A glutamine sat on a strand of our target, a JAB domain-containing protein, a polar side chain beneath the greasy face of a 66-residue helical minibinder. Every structure and binding outcome that follows came from a prediction model, with nothing measured.

The target sequence was: MSIDFRYLIPEPIYNELIDLAKEGKEENNKIVAGWLFADRKENFGIVKGYEITKDPAKAHEKPKSWMRMKKRKLFQMRKYKEEDQIDIVWQFHTHPDGKEELHDMDLQILNYLSTGVMVIITPNNIVGWYFDKRETKKPIIDKMVFEIINE

The binder began as: QKPSEATKQKMALLPFLLFFFMLQNEFTEEQAHKVVDSMPFSAEEKKELHKDVKAMAKMAKKINSQ

The predicted pose of the binder on its target:
């Protein structure tokens, strides 16, 4: 692995997210999108929860869920301020067809990011795509698999 | 002309991704317009998406001012 950072996810949350991709596959390969909330420690991130957007094409017209995302992140930061903890929000979207690869659209978006993670959820697993274009002569794109934990 | 189901799904997902990154201050409105222009959509589809990008930028400023 080119990154010394572990992505941890509780089994119940993992199974719920996989079920979203499975449901979308059965619903004519419908894509589900949303975001993950994670706590970041120095060497690992651990998913604490998620929110979904059921109408991603119109998501910006329904600001309440986005405002909840911001308020939830700010609330966690205020309540659990620890020196080595940094709250994380990752977007995710499902690939009901089972393909873990980034689509052309995802790649076009990543062209404008300096670094980041795009989370892809298939009916079989969850992967993170780490992207780092800060080294423009040697851009990094690494596939990362979430490690399931019993919490 | 009726868009394919795959094109409909891409059109549905793209606004979400653009808005997420605009809210995170990872995208400017200009960059979001460039992403739309790079996609293999019809001129009419791009026109609608560009209108969405303008609305996204306005909403992102509203949410981030809270």

That glutamine was the target's Gln91, covered by Phe16, Leu17 and Phe20 of the binder's first helix. The second helix lay against the target's Gln108, Ile109 and Tyr112, and the third crossed its His60 and Pro63. Each design made substitutions in the parent, the best binder so far.

We began with M39Q+M56S+Q66L. The binder's Met39 had rested on the target's Met105 and Gln108, Met56 on His60, and Gln66 only grazed Met67. Predicted affinity was essentially unchanged. Ser56 hydrogen-bonded to His60 and Leu66 settled against Met67, but Gln39 let go of Gln108, so gains and losses may have cancelled. The parent stayed.

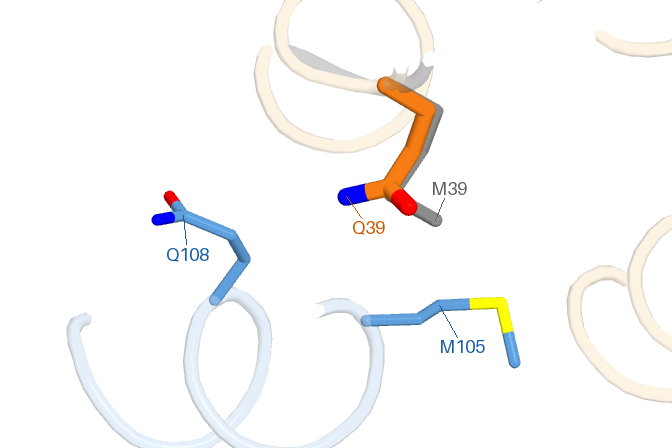
M39Q beside the target's Met105 and Gln108, with the old side chain gray, the new one orange and target residues blue. Dashes in these pictures mark polar contacts in a single prediction; the description keeps to bonds found in a majority of the models.

Next came L18K, at a first-helix leucine that just brushed the target's Ile109. It was predicted to be severely damaging, and no reliable binding mode emerged. A charge so near that hydrophobic surface was probably costly, although the leucine may also have supported the binder's fold.

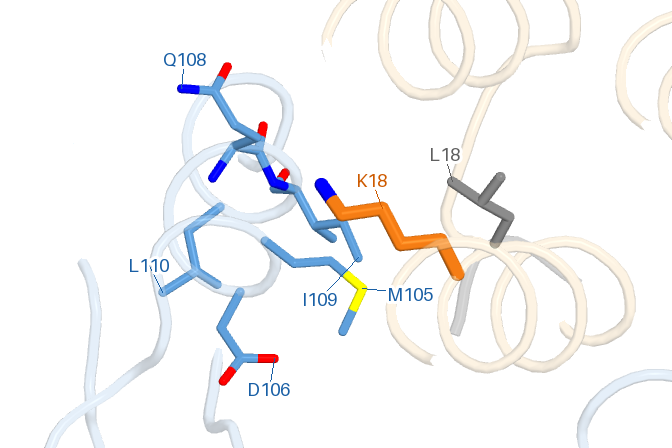
L18K near the target's Met105, Ile109 and Leu110.

In L23G+F27H+A55H, the binder's Leu23 had leaned on the target's Trp66, Phe27 had covered Ile109, Tyr112 and Leu113, and Ala55 hardly reached His60. This design was far inferior by the score and could not be placed with confidence. Glycine loosens helices and histidine is more polar than phenylalanine, so either could have contributed.

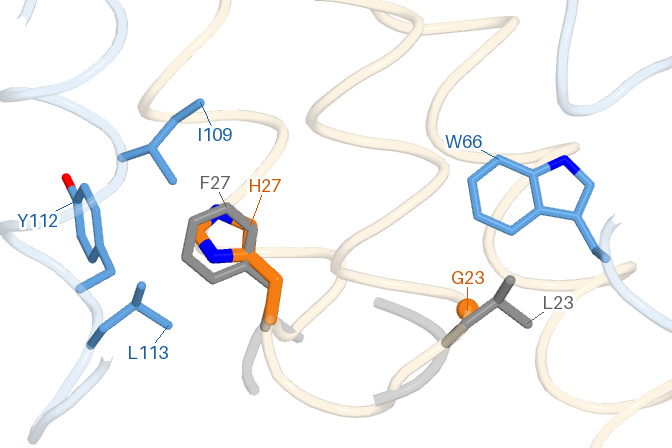
F27H and L23G with the target's Trp66, Ile109, Tyr112 and Leu113.

Then we had F21N+E26I+D52S. The binder's Phe21 had sat against the target's Ile109, Leu113 and Met118, Glu26 against Leu113, and Asp52 against His60, close to the like-charged Glu61. Predicted affinity fell steeply, leaving the complex uncertain. Losing the aromatic ring was a plausible cause, but the substitutions could not be separated.

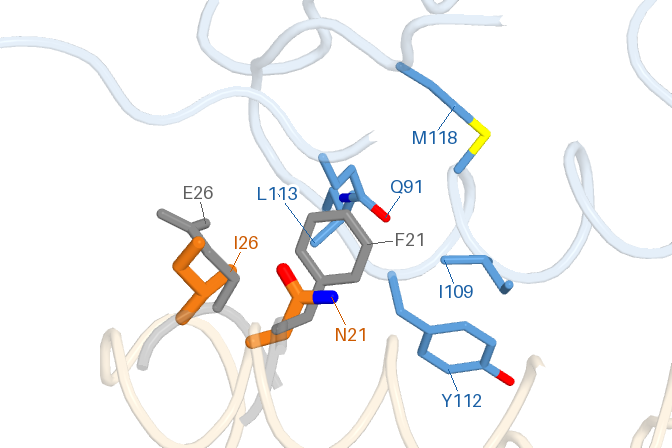
F21N and E26I with the target's Gln91, Ile109, Leu113 and Met118.

M56A shortened the third-helix methionine lying on the target's His60. This design was predicted to bind more tightly and became the parent. Alanine kept that contact, the binder's Leu18 and Phe19 gained contact with Ile109 and Ala59 respectively, and Asp52 no longer sat close to Glu61. A small, helix-favoring residue may have let the binder seat better.

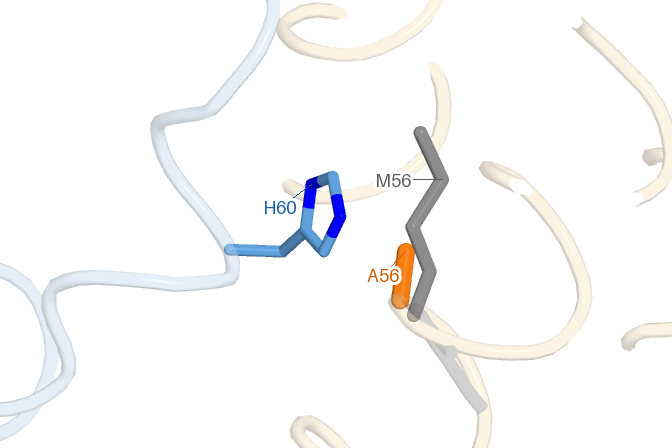
M56A next to the target's His60.

With A12P+L14K+D52T, we replaced the binder's Ala12, whose backbone hydrogen-bonded to that of the target's Ala57; Leu14, which touched Met105 and Ile109; and Asp52, now salt-bridged to Lys58. The combination was predicted to diminish binding drastically, with no dependable pose. Proline cannot donate a backbone hydrogen bond, and lysine brought charge to a greasy patch, so there was more than one suspect.

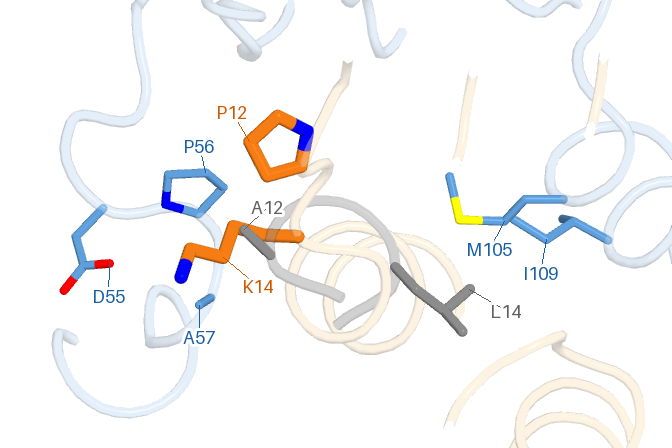
L14K and A12P with the target's Ala57, Met105 and Ile109.

K8Q+F19G+A56I followed. The binder's Lys8 had no lasting contact, Phe19 lay across the target's Ala59, His60 and Trp66, and Ala56 met His60. The design was inferior by the score. The binder shifted: Gln8 reached His60, Gly19 only skimmed Leu74, Ile56 found no steady partner, and the backbone bond to Ala57 disappeared. Removing the ring while adding bulk nearby probably unseated this side.

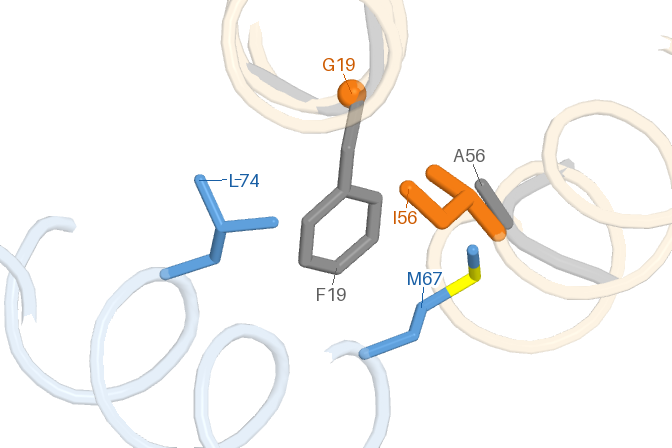
F19G and A56I with the target's Met67 and Leu74.

Consider Q9E+L13F+F20N. The binder's Gln9 had hydrogen-bonded to the target's backbone at Asn29 and Ile31, Leu13 had touched His93 and Met105, and Phe20 had covered Val89, Trp90 and Gln91. Binding was predicted to be much weaker, and no convincing complex formed. Glutamate lacks glutamine's hydrogen-bond donor, phenylalanine may have crowded its site, and asparagine offered little hydrophobic surface.

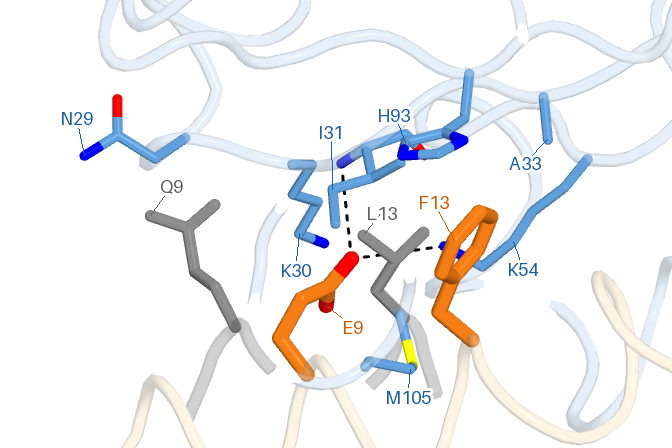
L13F and Q9E with the target's Asn29, Ile31, His93 and Met105.

In K10Q+F21N+M39L, the binder's Lys10 had been at the fringe of the target's Asp104 and Met105, Phe21 on Gln91, Ile109, Leu113 and Met118, and Met39 on Asp104, Met105 and Gln108. The set was predicted to be tolerated, with no real gain, so the parent remained. Asn21 hydrogen-bonded to Gln91 and still touched Leu113, Gln10 lay against Met105, and Leu39 kept methionine's partners.

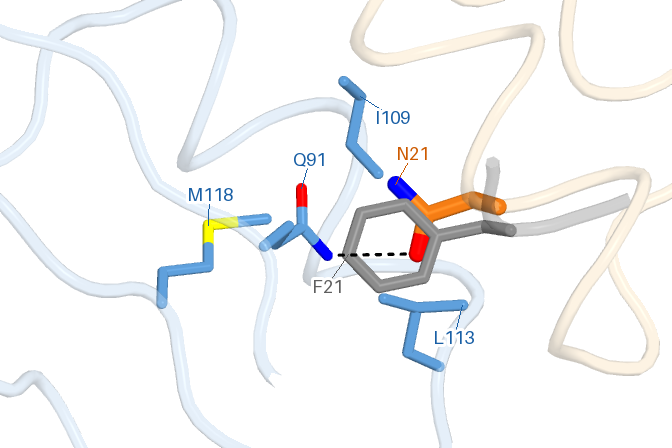
F21N among the target's Gln91, Ile109, Leu113 and Met118.

What about F21N alone, removing that same ring from the same parent? Predicted affinity fell. Asparagine again bonded to the target's Gln91 but left Ile109, Leu113 and Met118 behind. One hydrogen bond apparently could not replace that hydrophobic contact, which suggested that the accompanying substitutions had compensated in the previous design.

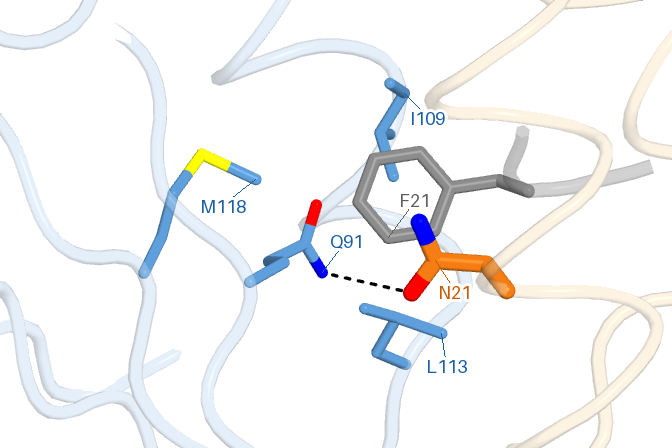
F21N on its own, with the target's Gln91, Ile109, Leu113 and Met118.

P15T replaced a first-helix proline resting on the target's Ala57. By the score, the design was about level with the parent, which we kept. Threonine only brushed His60, and the binder's Ala12 lost its backbone bond to Ala57, so neither that bond nor the proline seemed indispensable.

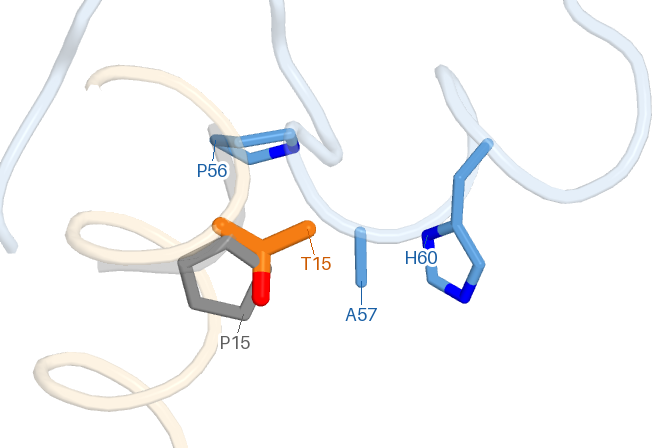
P15T beside the target's Pro56, Ala57 and His60.

We turned to N25Y+M39Q+A55K. The binder's Asn25 had no regular partner, Met39 touched the target's Asp104, Met105 and Gln108, and Ala55 lay at the edge of His60. These substitutions were predicted to boost binding and were carried forward. Tyr25 reached Leu113 and Gly116, Gln39 hydrogen-bonded to Asp104 while keeping Met105, and Lys55 made glancing contact with His60 and Glu61. Any might have helped, though M39Q had earlier belonged to a neutral combination.

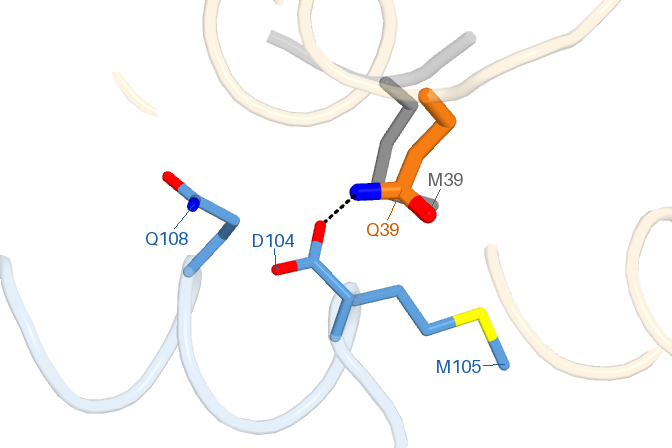
M39Q with the target's Asp104, Met105 and Gln108.

L23Q+F27L+D52K was built on that parent. The binder's Leu23 had touched the target's Trp66; Phe27 its Ile109, Tyr112 and Leu113; and Asp52 its His60, with a salt bridge to Lys58. Predicted affinity rose, making this the parent. Gln23 hydrogen-bonded to the backbone of Met67, Leu27 kept Tyr112 and Leu113, and Lys52 made only faint contacts. The binder's Phe16, Phe19 and Phe20 all left Trp66, while Phe19 gained Met67. That rearrangement may have helped, but no substitution could be credited alone.

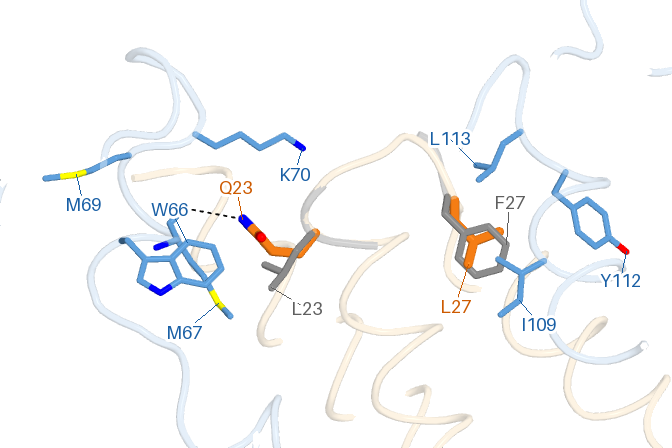
F27L and L23Q with the target's Trp66, Met67, Tyr112 and Leu113.

F21N was then made in this background, where the ring contacted the target's Ile109, Leu113 and Met118. The design was predicted to bind more weakly. Asn21 bonded to Gln91 and retained Ile109, but the binder's Phe16 and Leu17 slipped off Gln91. The ring probably helped position its neighbors too.

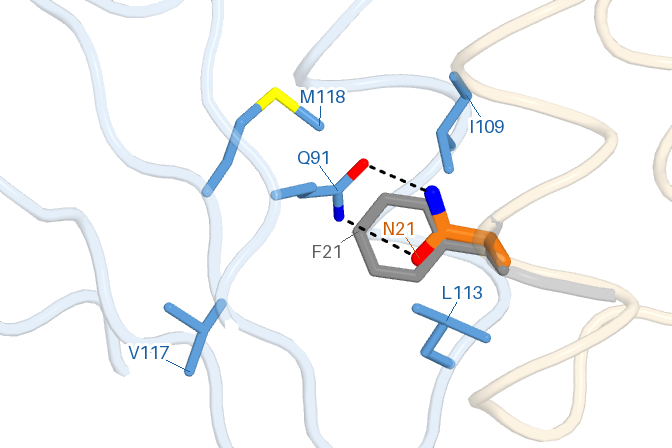
F21N with the target's Gln91, Ile109, Leu113, Val117 and Met118.

F19Y+F21N+M59E changed that ring together with the binder's Phe19, on the target's Ala59, His60 and Met67, and Met59, on Pro63. It was predicted to be damaging. Tyr19 lost Met67, Glu59 moved to His60, and Asn21 behaved as before. The binder's Lys10 gained hydrogen bonds to His93 and His95, apparently without making up for the lost hydrophobic contact.

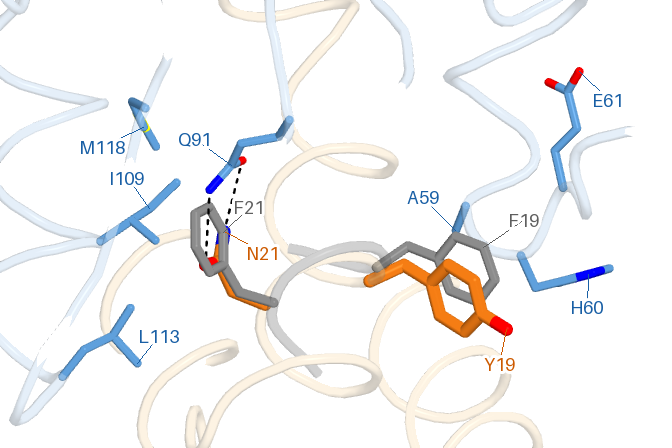
F21N and F19Y with the target's Ala59, His60, Gln91, Ile109 and Met118.

In L14I+E26L+N64Q, the binder's Leu14 had touched the target's Met105, Glu26 had lain on Leu113 and hydrogen-bonded to Ser114 and its backbone, and Asn64 had grazed Lys70 and Lys71. The design proved inferior by the score. Ile14 kept Met105, Gln64 had no steady partner, and Leu26 made only weak contacts. Losing the Ser114 bonds was a likely cost, though Gln39 also lost its bond to Asp104.

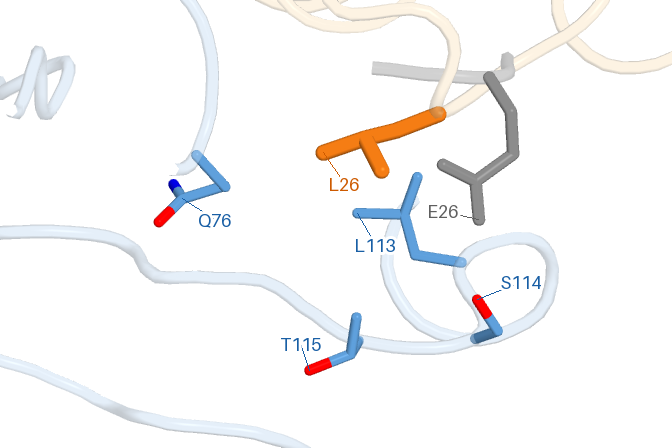
E26L beside the target's Leu113, Ser114 and Thr115.

The best design overall therefore carried L23Q+N25Y+F27L+M39Q+D52K+A55K+M56A. It was far superior to the start by the score, with a confidently predicted interface.

Its sequence was: QKPSEATKQKMALLPFLLFFFMQQYELTEEQAHKVVDSQPFSAEEKKELHKKVKKAAKMAKKINSQ

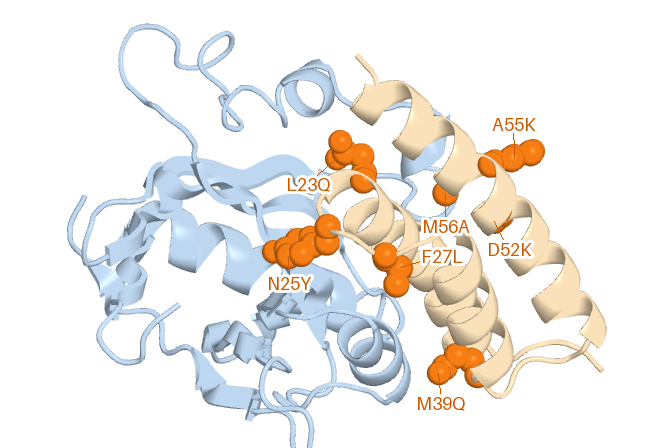
The final complex, with the target pale blue, the binder pale orange and side chains that differ from the start as orange spheres.

So what did this target want? The predictions favored a hydrophobic first helix, with the binder's Phe16, Leu17 and Phe20 over the strands around the target's Gln91, Phe19 against Ala59, His60 and Met67, and Leu13 and Leu14 on Met105. The most direct evidence supported Phe21 against Ile109, Leu113 and Met118, an uncharged Leu18 beside Ile109, and a small Ala56 facing His60. Leucine sufficed at binder position 27, beside the target's Tyr112.

Around that core, the favored design used polar side chains with specific partners: the binder's Gln9 and Gln23 with the target's backbone at Ile31 and Met67, Glu26 with Ser114, and Gln39 with Asp104. These were judged only in combinations. The predictions argued against lysine at position 18, against trading the ring at 21 for a hydrogen bond and, less certainly, against glycine or new proline in the first helix and polar replacements at 14 and 20.